The target is a flagellin N-methylase from Cyclobacteriaceae.

Target sequence: MNLQEKYQEVRRVFDDLDVEIKAFIEASKLSCIPGCGFCCSNPKVSASVLEFLPLAFDLYEKGKAEKALELLEEKGDGGYCILYKSMSHDNALGFCSDYNNRGMICRLFGSASRKNKEGKKEIITCKKIKEGKKGLYDEASKAVNVDMTIPSSSGAYTQLYNIDFQLTADQMPINQAIKKAIEAVLSFKYYSENQEPEIPESF

Starting nanobody, numbered sequentially along the chain: EVQLVESGGGVVQPGGSLRLSCVASRITLDLELMAWYRQTPGNQRDWLATISIQGQTAYADSVKGRFTVSRDNAKNTVYLQMNSLRPEDTALYYCRDIADFYWGQGTLVTVSS

Backbone model:
């Protein structure tokens, strides 16, 4: 499976997952606080190169890959995700500038579950949701163990590592993962241009 | 609320071995993609090894051949066997679920002569 095929597989995983997430949000009414930058600036958030292949290919096709690399070198590995656009001077409010191409953890956090030792589902979410939307959180936590559907975190990551375990295994800060994904696509496209097409035997 | 506890750190001479353990109290580790990291003061946490639900493993080049990650699903535990330890392996060692936002306290490994 080449890098293009891996990108297409990741795109399919994300598209299917986004359908499940939307259904969960509609059923539970449990969504992130609009304009929250908590995950985008959290240094504890990690990501793999594989999950940013959709963003990297999109940037390449739009001719923006080199500009994105320049911005990533200026920001370093810390601070806010390169996709986060602040709307306030303290960076407390903002939005994701490429929501469709966001990483796996960006999809799962607040909208996925894991199982505890008793076999019960627990919603993976932040303290802001648990405290700021406690009534909705408590109701959703009960409902996901009865008849409400919610994506599985382990199921989602299993789909990624079945595409490429090595590209999933190394978890790094989000901006470093994005940078390495862009570098991988640039390298792939350079060497793809040096491949000769197969010549039909009709000659 | 602590879900993962690292243990097994200590002081060891160069060339020695240690086995670190990561025990979950609240989640079932056999459903999770688990990883080991280490950190020295003032530096980022370095990824060391990952083990999948199905037992696939991957290693950072700096530890490949010396460290082995494994899991025992019956004990809800992930291990890191560290052999041929060097002074530069001195660090706090952490395990975690890849999807988790939280870090535990870690377990300290000191390699000194």
């Amino acid at each position: 499976m080449n890098l293009q095929e891996k990108y297409q597989e990741v795109r399919r995983v994300f598209d299917d997952l986004d359908v499940e997430i939307k259904a969960f949000i509609e059923a539970s009414k449990l969504s992130c606080i609009p304009g929250c930058g908590f995950c985008c600036s959290n240094p504890k958030v990690s990501a793999s190169v594989l999950e940013f292949l959709p963003l990297a290919f999109d940037l390449y096709e739009k001719g923006k890959a080199e500009k994105a690399l320049e911005l990533l070198e200026e920001k370093g590995d810390g601070g806010y995700c390169i996709l986060y656009k602040s709307m306030s001077h303290d960076n407390a409010l903002g939005f994701c500038s490429d929501y469709n191409n966001r990483g796996m953890i960006c999809r799962l956090f607040g909208s996925a579950s894991r199982k505890n030792k008793e076999g019960k589902k627990e919603i993976i979410t932040c303290k802001k949701i648990k405290e700021g939307k406690k009534g909705l959180y408590d109701e959703a936590s009960k409902a996901v163990n009865v008849d409400m559907t919610i994506p599985s975190s382990s199921g989602a990551y299993t789909q990624l590592y079945n595409i490429d375990f090595q590209l999933t295994a190394d978890q790094m800060p989000i901006n470093q993962a994005i940078k390495k994904a862009i570098e991988a696509v640039l390298s792939f496209k350079y060497y793809s241009e040096n491949q000769e097409p197969e010549i039909p035997e009709s000659f | 609320e602590v879900q993962l506890v690292e243990s097994g750190g200590g002081v060891v001479q160069p060339g020695g071995s240690l086995r670190l353990s990561c025990v979950a109290s609240r989640i079932t580790l056999d459903l999770e993609l688990m990883a080991w990291y280490r950190q020295t003061p003032g530096n980022q946490r370095d990824w060391l090894a990952t083990i999948s639900i199905q037992g696939q493993t991957a290693y950072a080049d700096s530890v490949k051949g010396r460290f082995t990650v494994s899991r025992d699903n019956a004990k809800n535990t992930v291990y890191l066997q560290m052999n041929s330890l060097r002074p530069e392996d001195t660090a706090l060692y952490y395990c975690r679920d890849i999807a988790d936002f939280y870090w535990g306290q870690g377990t300290l490994v000191t390699v000194s002569s």

All structures and outcomes here are computed predictions, with no experiment behind them.

## Position 28

What does T28Y do in CDR1, where the threonine only grazes the target's K115, N116 and K117? The variant is superior to the starting design by the score and becomes the reference. The tyrosine packs against target R114, K115 and N116 and hydrogen-bonds to E122, while binder I27 settles against K117. A long aromatic side chain with a polar tip probably spans a gap that threonine cannot.

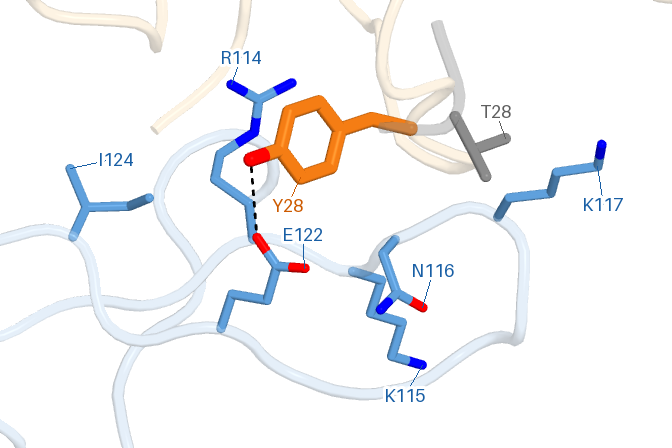
T28Y near target R114, K115, N116 and E122, with the old side chain gray, the new one orange and target residues blue. Dashes in these pictures mark polar contacts in a single prediction; the text follows the consensus of the predictions, so the two can differ.

## Positions 31 and 96

Binder L31 brushes target R114, and R96 in CDR3 hydrogen-bonds to target S46, so what comes of L31Y+R96T? By the score, the result is far inferior to the reference. Neither new residue keeps a steady contact, and the salt bridge to R114 passes from binder D97 to D100. Threonine may be too short to reach S46, though either mutation could be responsible.

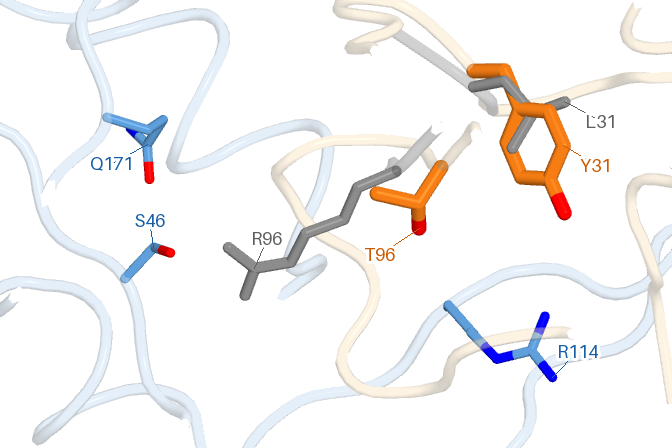
L31Y+R96T with target S46, R114 and Q171.

## Positions 57 and 58

In CDR2, T57 lightly touches target F165 and A58 packs against it. How does T57L+A58Y fare? It is far inferior by the score, and the prediction cannot place the nanobody reliably. Larger side chains may crowd F165, but without a dependable structure that is a guess.

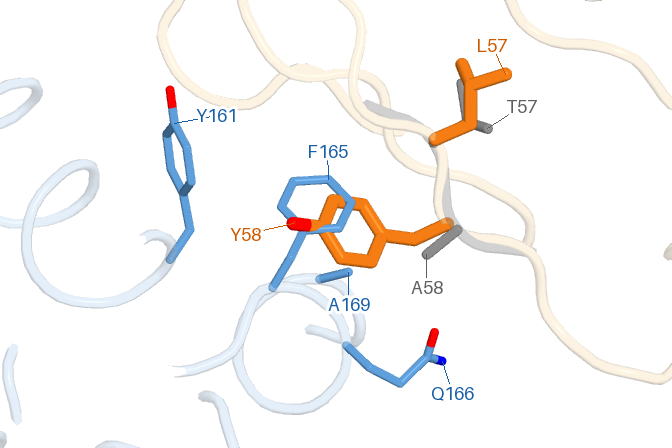
T57L+A58Y laid onto the reference pose, with target Y161, F165, Q166 and A169.

## Position 28 again

What happens with Y28S, which replaces the ring lying on target R114, K115 and N116 and its hydrogen bond to E122? The score rates this variant far inferior. Serine merely skims target K115, N116 and K117, much as threonine did, and new contacts from binder R26, I27 and N76 do not compensate. A hydroxyl alone seems insufficient without the ring's reach and surface.

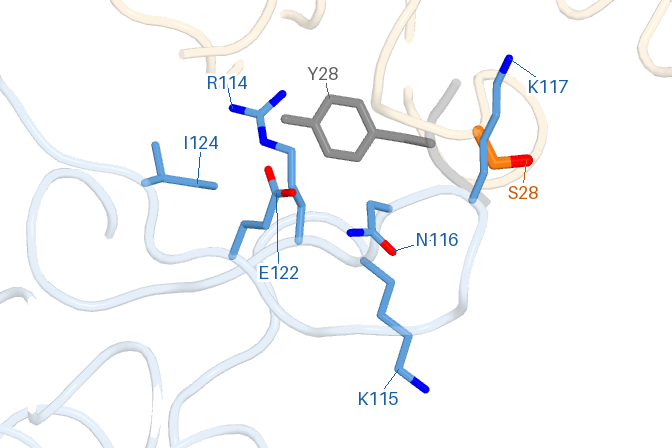
Y28S beside target R114, K115, N116, K117 and E122.

## Positions 32 and 100

Binder E32 packs on target S154 and hydrogen-bonds to T158 and Y161, while D100 only grazes R114. Where does E32P+D100L land? It is superior by the score, and both mutations join Y28 in the reference. Proline keeps the S154 contact without the hydrogen bonds, leucine still just brushes R114, and binder Y28 now packs on target E122 and I124. Shedding acidic groups may make the surface easier to bury, but neither mutation can be credited alone.

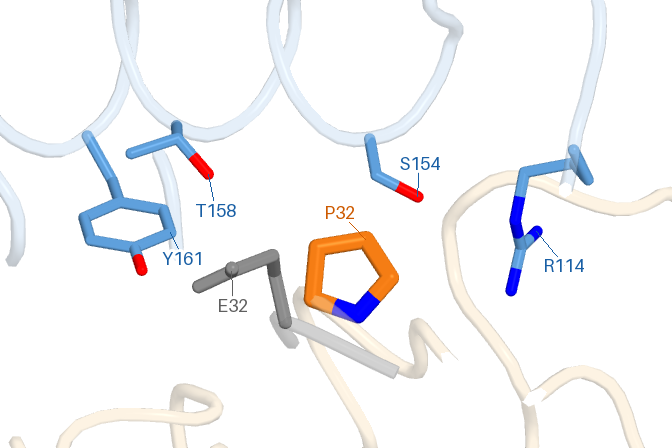
E32P with target R114, S154, T158 and Y161.

## Position 32

The new proline rests on target S154, so what does P32V change? This variant proves superior by the score and takes over as the reference. Valine also rests on S154, but the nanobody shifts. Binder R26 packs on target K117, the T57 backbone hydrogen-bonds to Q166, and Y28 leaves R114, E122 and I124 for G119. Valine may keep a compact nonpolar contact while freeing the backbone from proline's constraint.

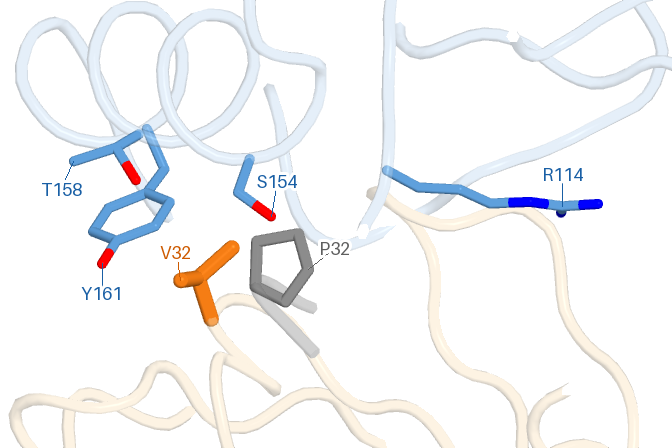
P32V with target R114, S154, T158 and Y161.

## Positions 30 and 101

Binder D30 hydrogen-bonds to target S154, and F101 in CDR3 packs on I105, I124 and Y157. What is the effect of D30E+F101L? The pair is far inferior by the score. The pose moves, glutamate finds no lasting partner, leucine ends up on target V45, and binder V32 loses S154. Both swaps preserve chemical class, which suggests that length or shape matters at one or both sites.

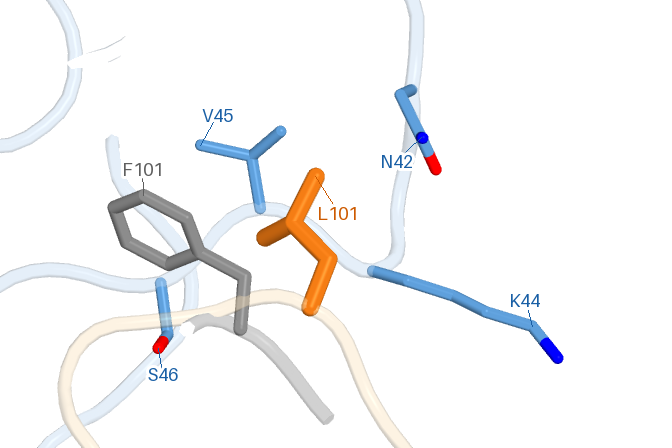
F101L with target N42, K44, V45 and S46, the old binder laid onto the new pose.

## Position 50

What about T50N, at a CDR2 residue that packs on target F165 and A169 and hydrogen-bonds to the A169 backbone? The variant comes out far inferior by the score, with no trustworthy arrangement of the complex. Asparagine can hydrogen-bond too, but it lacks threonine's methyl group and branched shape, which plausibly suit this nonpolar patch.

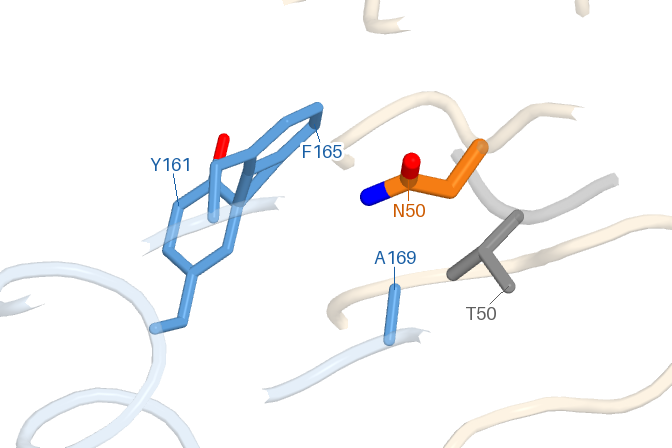
T50N near target Y161, F165 and A169.

## Positions 33 and 52

Binder L33 lies against target Y157, Y161 and F165, and S52 against the latter two. How do these aromatics respond to L33F+S52F? By the score, the variant is far inferior. F52 keeps serine's partners, but F33 holds only Y157, and the shifted nanobody loses its hydrogen bond to target Q166. The added rings together may be too bulky for this helix face.

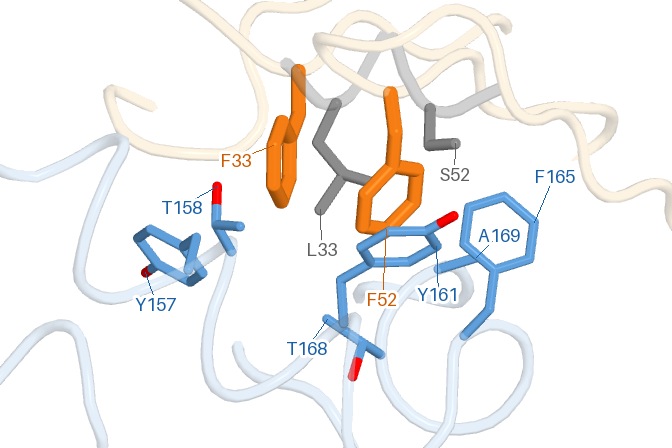
L33F+S52F with target Y157, Y161, F165 and A169.

## Positions 32 and 99

Binder V32 sits on target S154, while A99 packs on Y157 and hydrogen-bonds to S153 through its backbone. What follows from V32Y+A99I? The score puts it far inferior to the reference. In a changed pose, tyrosine packs on target R114 and hydrogen-bonds to the K115 backbone, and isoleucine contacts I105, I124, S153 and Y157. The hydrogen bonds to S153 and Q166 disappear, so the extra bulk may gain packing at the expense of overall fit.

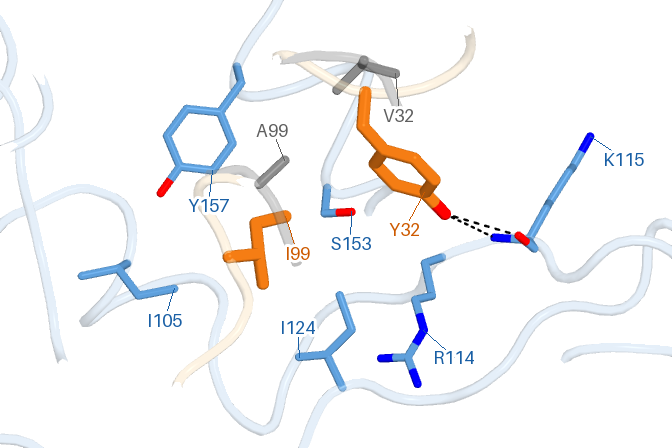
V32Y+A99I with target I105, R114, K115, I124, S153 and Y157, the old binder laid onto the new pose.

## Another look at position 28

With the tyrosine now lying on target G119, how does Y28R compare? It is far inferior by the score. Arginine packs on target K117 and the nanobody moves, pulling binder V32 off S154 and L33 off F165. A flexible, positively charged chain is probably a poor substitute for a flat ring beside this lysine-rich stretch.

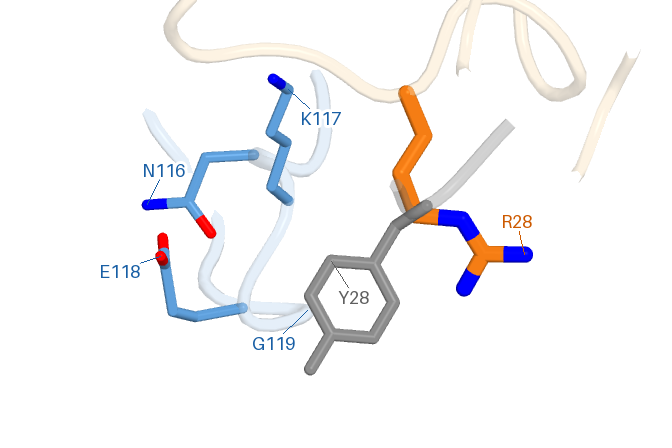
Y28R beside target N116, K117, E118 and G119.

## Positions 52 and 99

What does S52W+A99Q do, given that binder S52 touches target Y161 and F165, and A99 touches S153 and Y157? The outcome is far inferior by the score. Glutamine hydrogen-bonds to S153 and keeps Y157, but tryptophan contacts only Y161, which binder L33 loses as the pose shifts. Either enlarged side chain could be pushing the surfaces out of alignment.

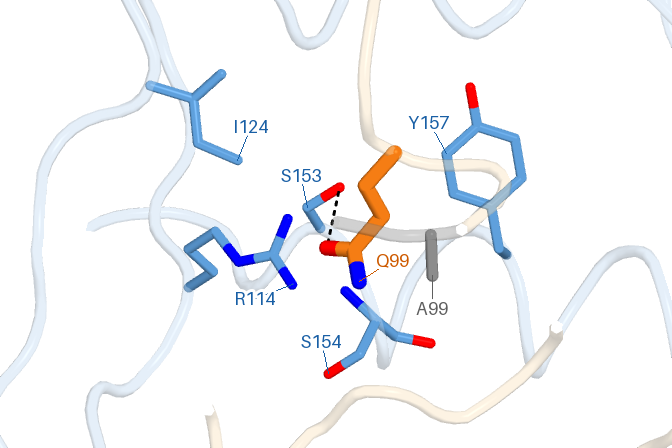
A99Q with target S153, S154 and Y157.

## Position 33

How does L33F behave alone, replacing the leucine that meets target Y157, Y161 and F165? It is inferior by the score, though less severely than when paired with S52F, which suggests that F52 added a cost. Phenylalanine keeps all of leucine's partners and also reaches target T168 and A169. The contacts do not explain the decline, although a rigid ring may fit less comfortably.

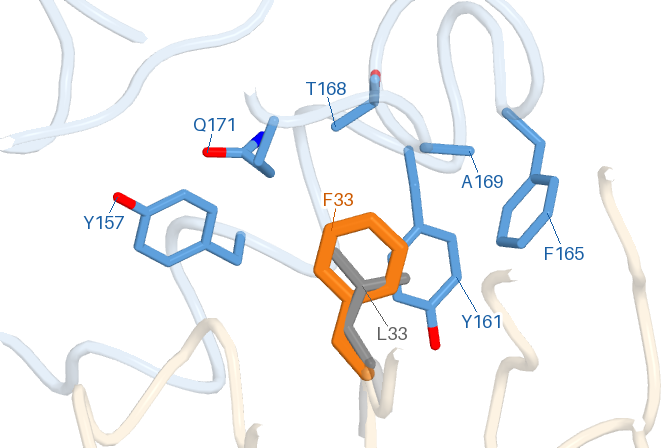
L33F with target Y157, Y161, F165, T168 and A169.

## Positions 52 and 99 again

Binder S52 packs on target Y161 and F165, and A99 on Y157 with a backbone hydrogen bond to S153. What of S52H+A99S? This variant is far inferior by the score. Both new residues retain those contacts, but backbone hydrogen bonds from binder T57 to target Q166 and from L100 to R114 vanish. Small local changes may disturb neighboring parts of the loops, though which mutation matters is unresolved.

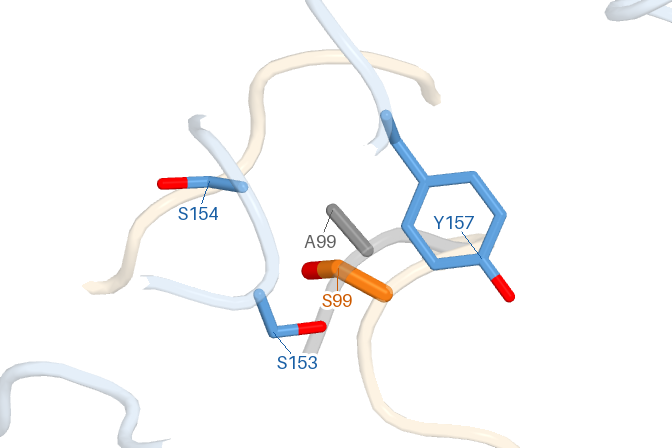
A99S with target S153, S154 and Y157.

## Position 53

I53 in CDR2 makes only glancing contact with target Y161, so what does I53M do? The score finds it inferior to the reference. Methionine touches Y161 just as faintly, yet the pose shifts: CDR1 forms backbone hydrogen bonds with target K115 and K117, and binder T50 loses F165. Isoleucine may help shape its loop, but the local contacts offer no explanation.

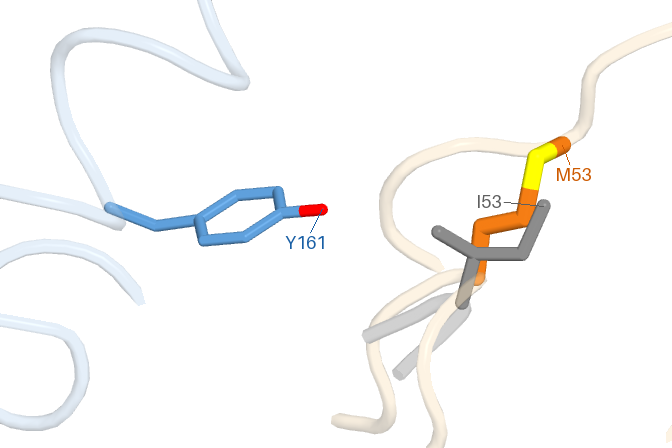
I53M beside target Y161.

## Positions 33 and 52 again

What results from L33I+S52Y, where both original residues lie on target Y161 and F165, and L33 also on Y157? By the score it is far inferior, and no dependable pose emerges. Crowding by tyrosine would fit the other variants that enlarge position 52, though isoleucine's different branching may contribute.

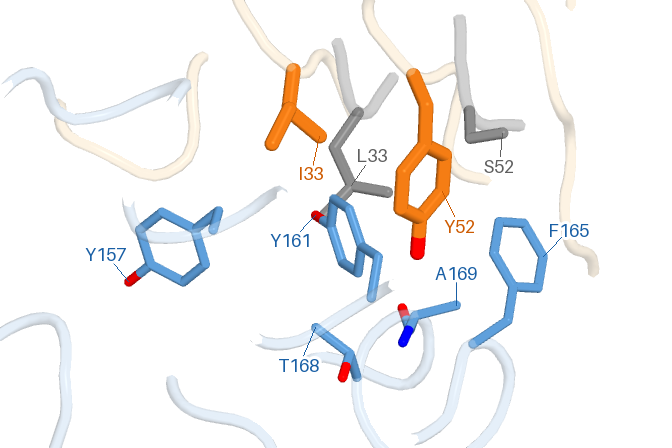
L33I+S52Y with target Y157, Y161, F165 and A169.

## Positions 52 and 101

Binder S52 meets target Y161 and F165, while F101 rests on I105, I124 and Y157. How does S52V+F101L turn out? It ranks far inferior by the score. Valine keeps serine's partners, but the nanobody shifts, leucine lands on target V45 and F109, and binder L33 loses F165. Leucine leaves the phenylalanine's site in both variants that carry it, hinting that the ring helps hold CDR3 in place.

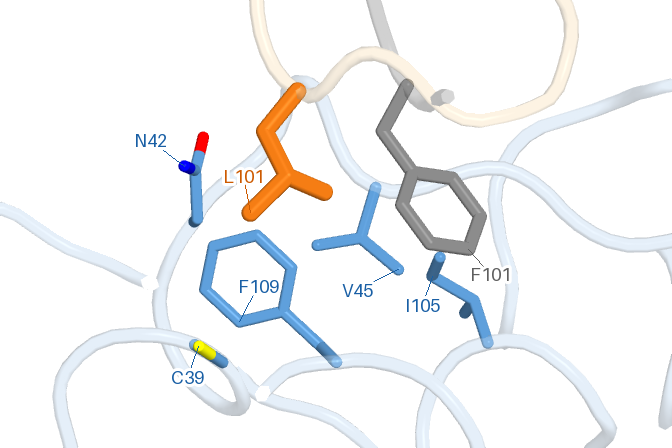
F101L with target V45, I105 and F109, the old binder laid onto the new pose.

## Position 101

What does F101E do in place of the ring that packs on target I105, I124 and Y157? The variant is inferior by the score. Glutamate makes no stable contact, and binder T57 loses its hydrogen bond to target Q166. A charged group probably gains little from this nonpolar patch. The decline is milder than with either F101L pair, so their accompanying mutations may have mattered too.

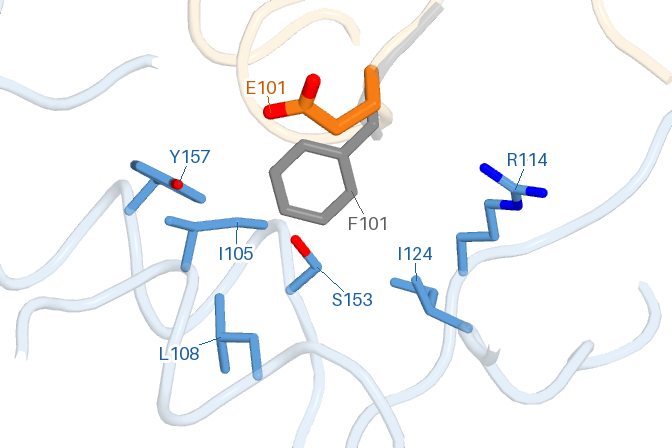
F101E with target I105, L108, I124 and Y157.

## What the predictions favor

The best design carries T28Y+E32V+D100L. It is far superior to the start by the score, and its interface is predicted with confidence.

Final sequence: EVQLVESGGGVVQPGGSLRLSCVASRIYLDLVLMAWYRQTPGNQRDWLATISIQGQTAYADSVKGRFTVSRDNAKNTVYLQMNSLRPEDTALYYCRDIALFYWGQGTLVTVSS

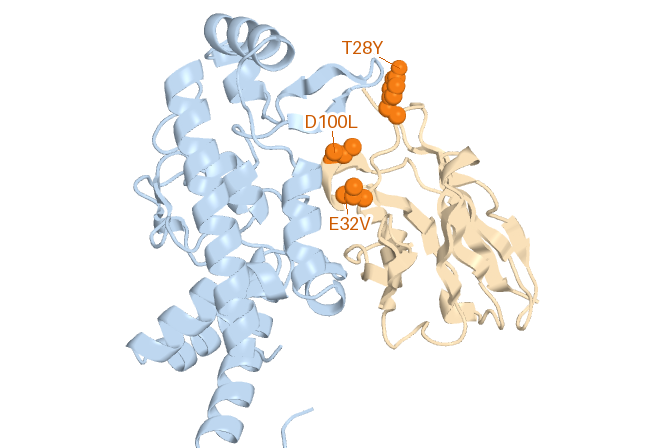
The final complex, with the target pale blue, the binder pale orange and side chains that differ from the start as orange spheres.

The predictions favor a close fit along the target surface formed by Y157, Y161, F165 and A169. That means leucine at binder position 33, threonine at 50, and small residues at 52, 58 and 99, although those last three were only changed in pairs. Framework W47 and Y37 add hydrogen bonds to the backbone of target A169 and Q171.

In CDR1, the models prefer tyrosine at 28, beside the target's R114 to E122 stretch, and a compact valine at 32 against S154, which binder D30 also hydrogen-bonds. In CDR3, they favor phenylalanine at 101 on target I105, I124 and Y157, and the best design has R96 reaching S46 and L100 beside R114.

The changes to avoid are extra bulk against Y161 and F165, asparagine at 50, methionine at 53, a short or positively charged residue at 28, and an acidic one at 101. For this target, added contacts often accompany a poorer predicted interface, and side chains that preserve the surrounding fit tend to do better.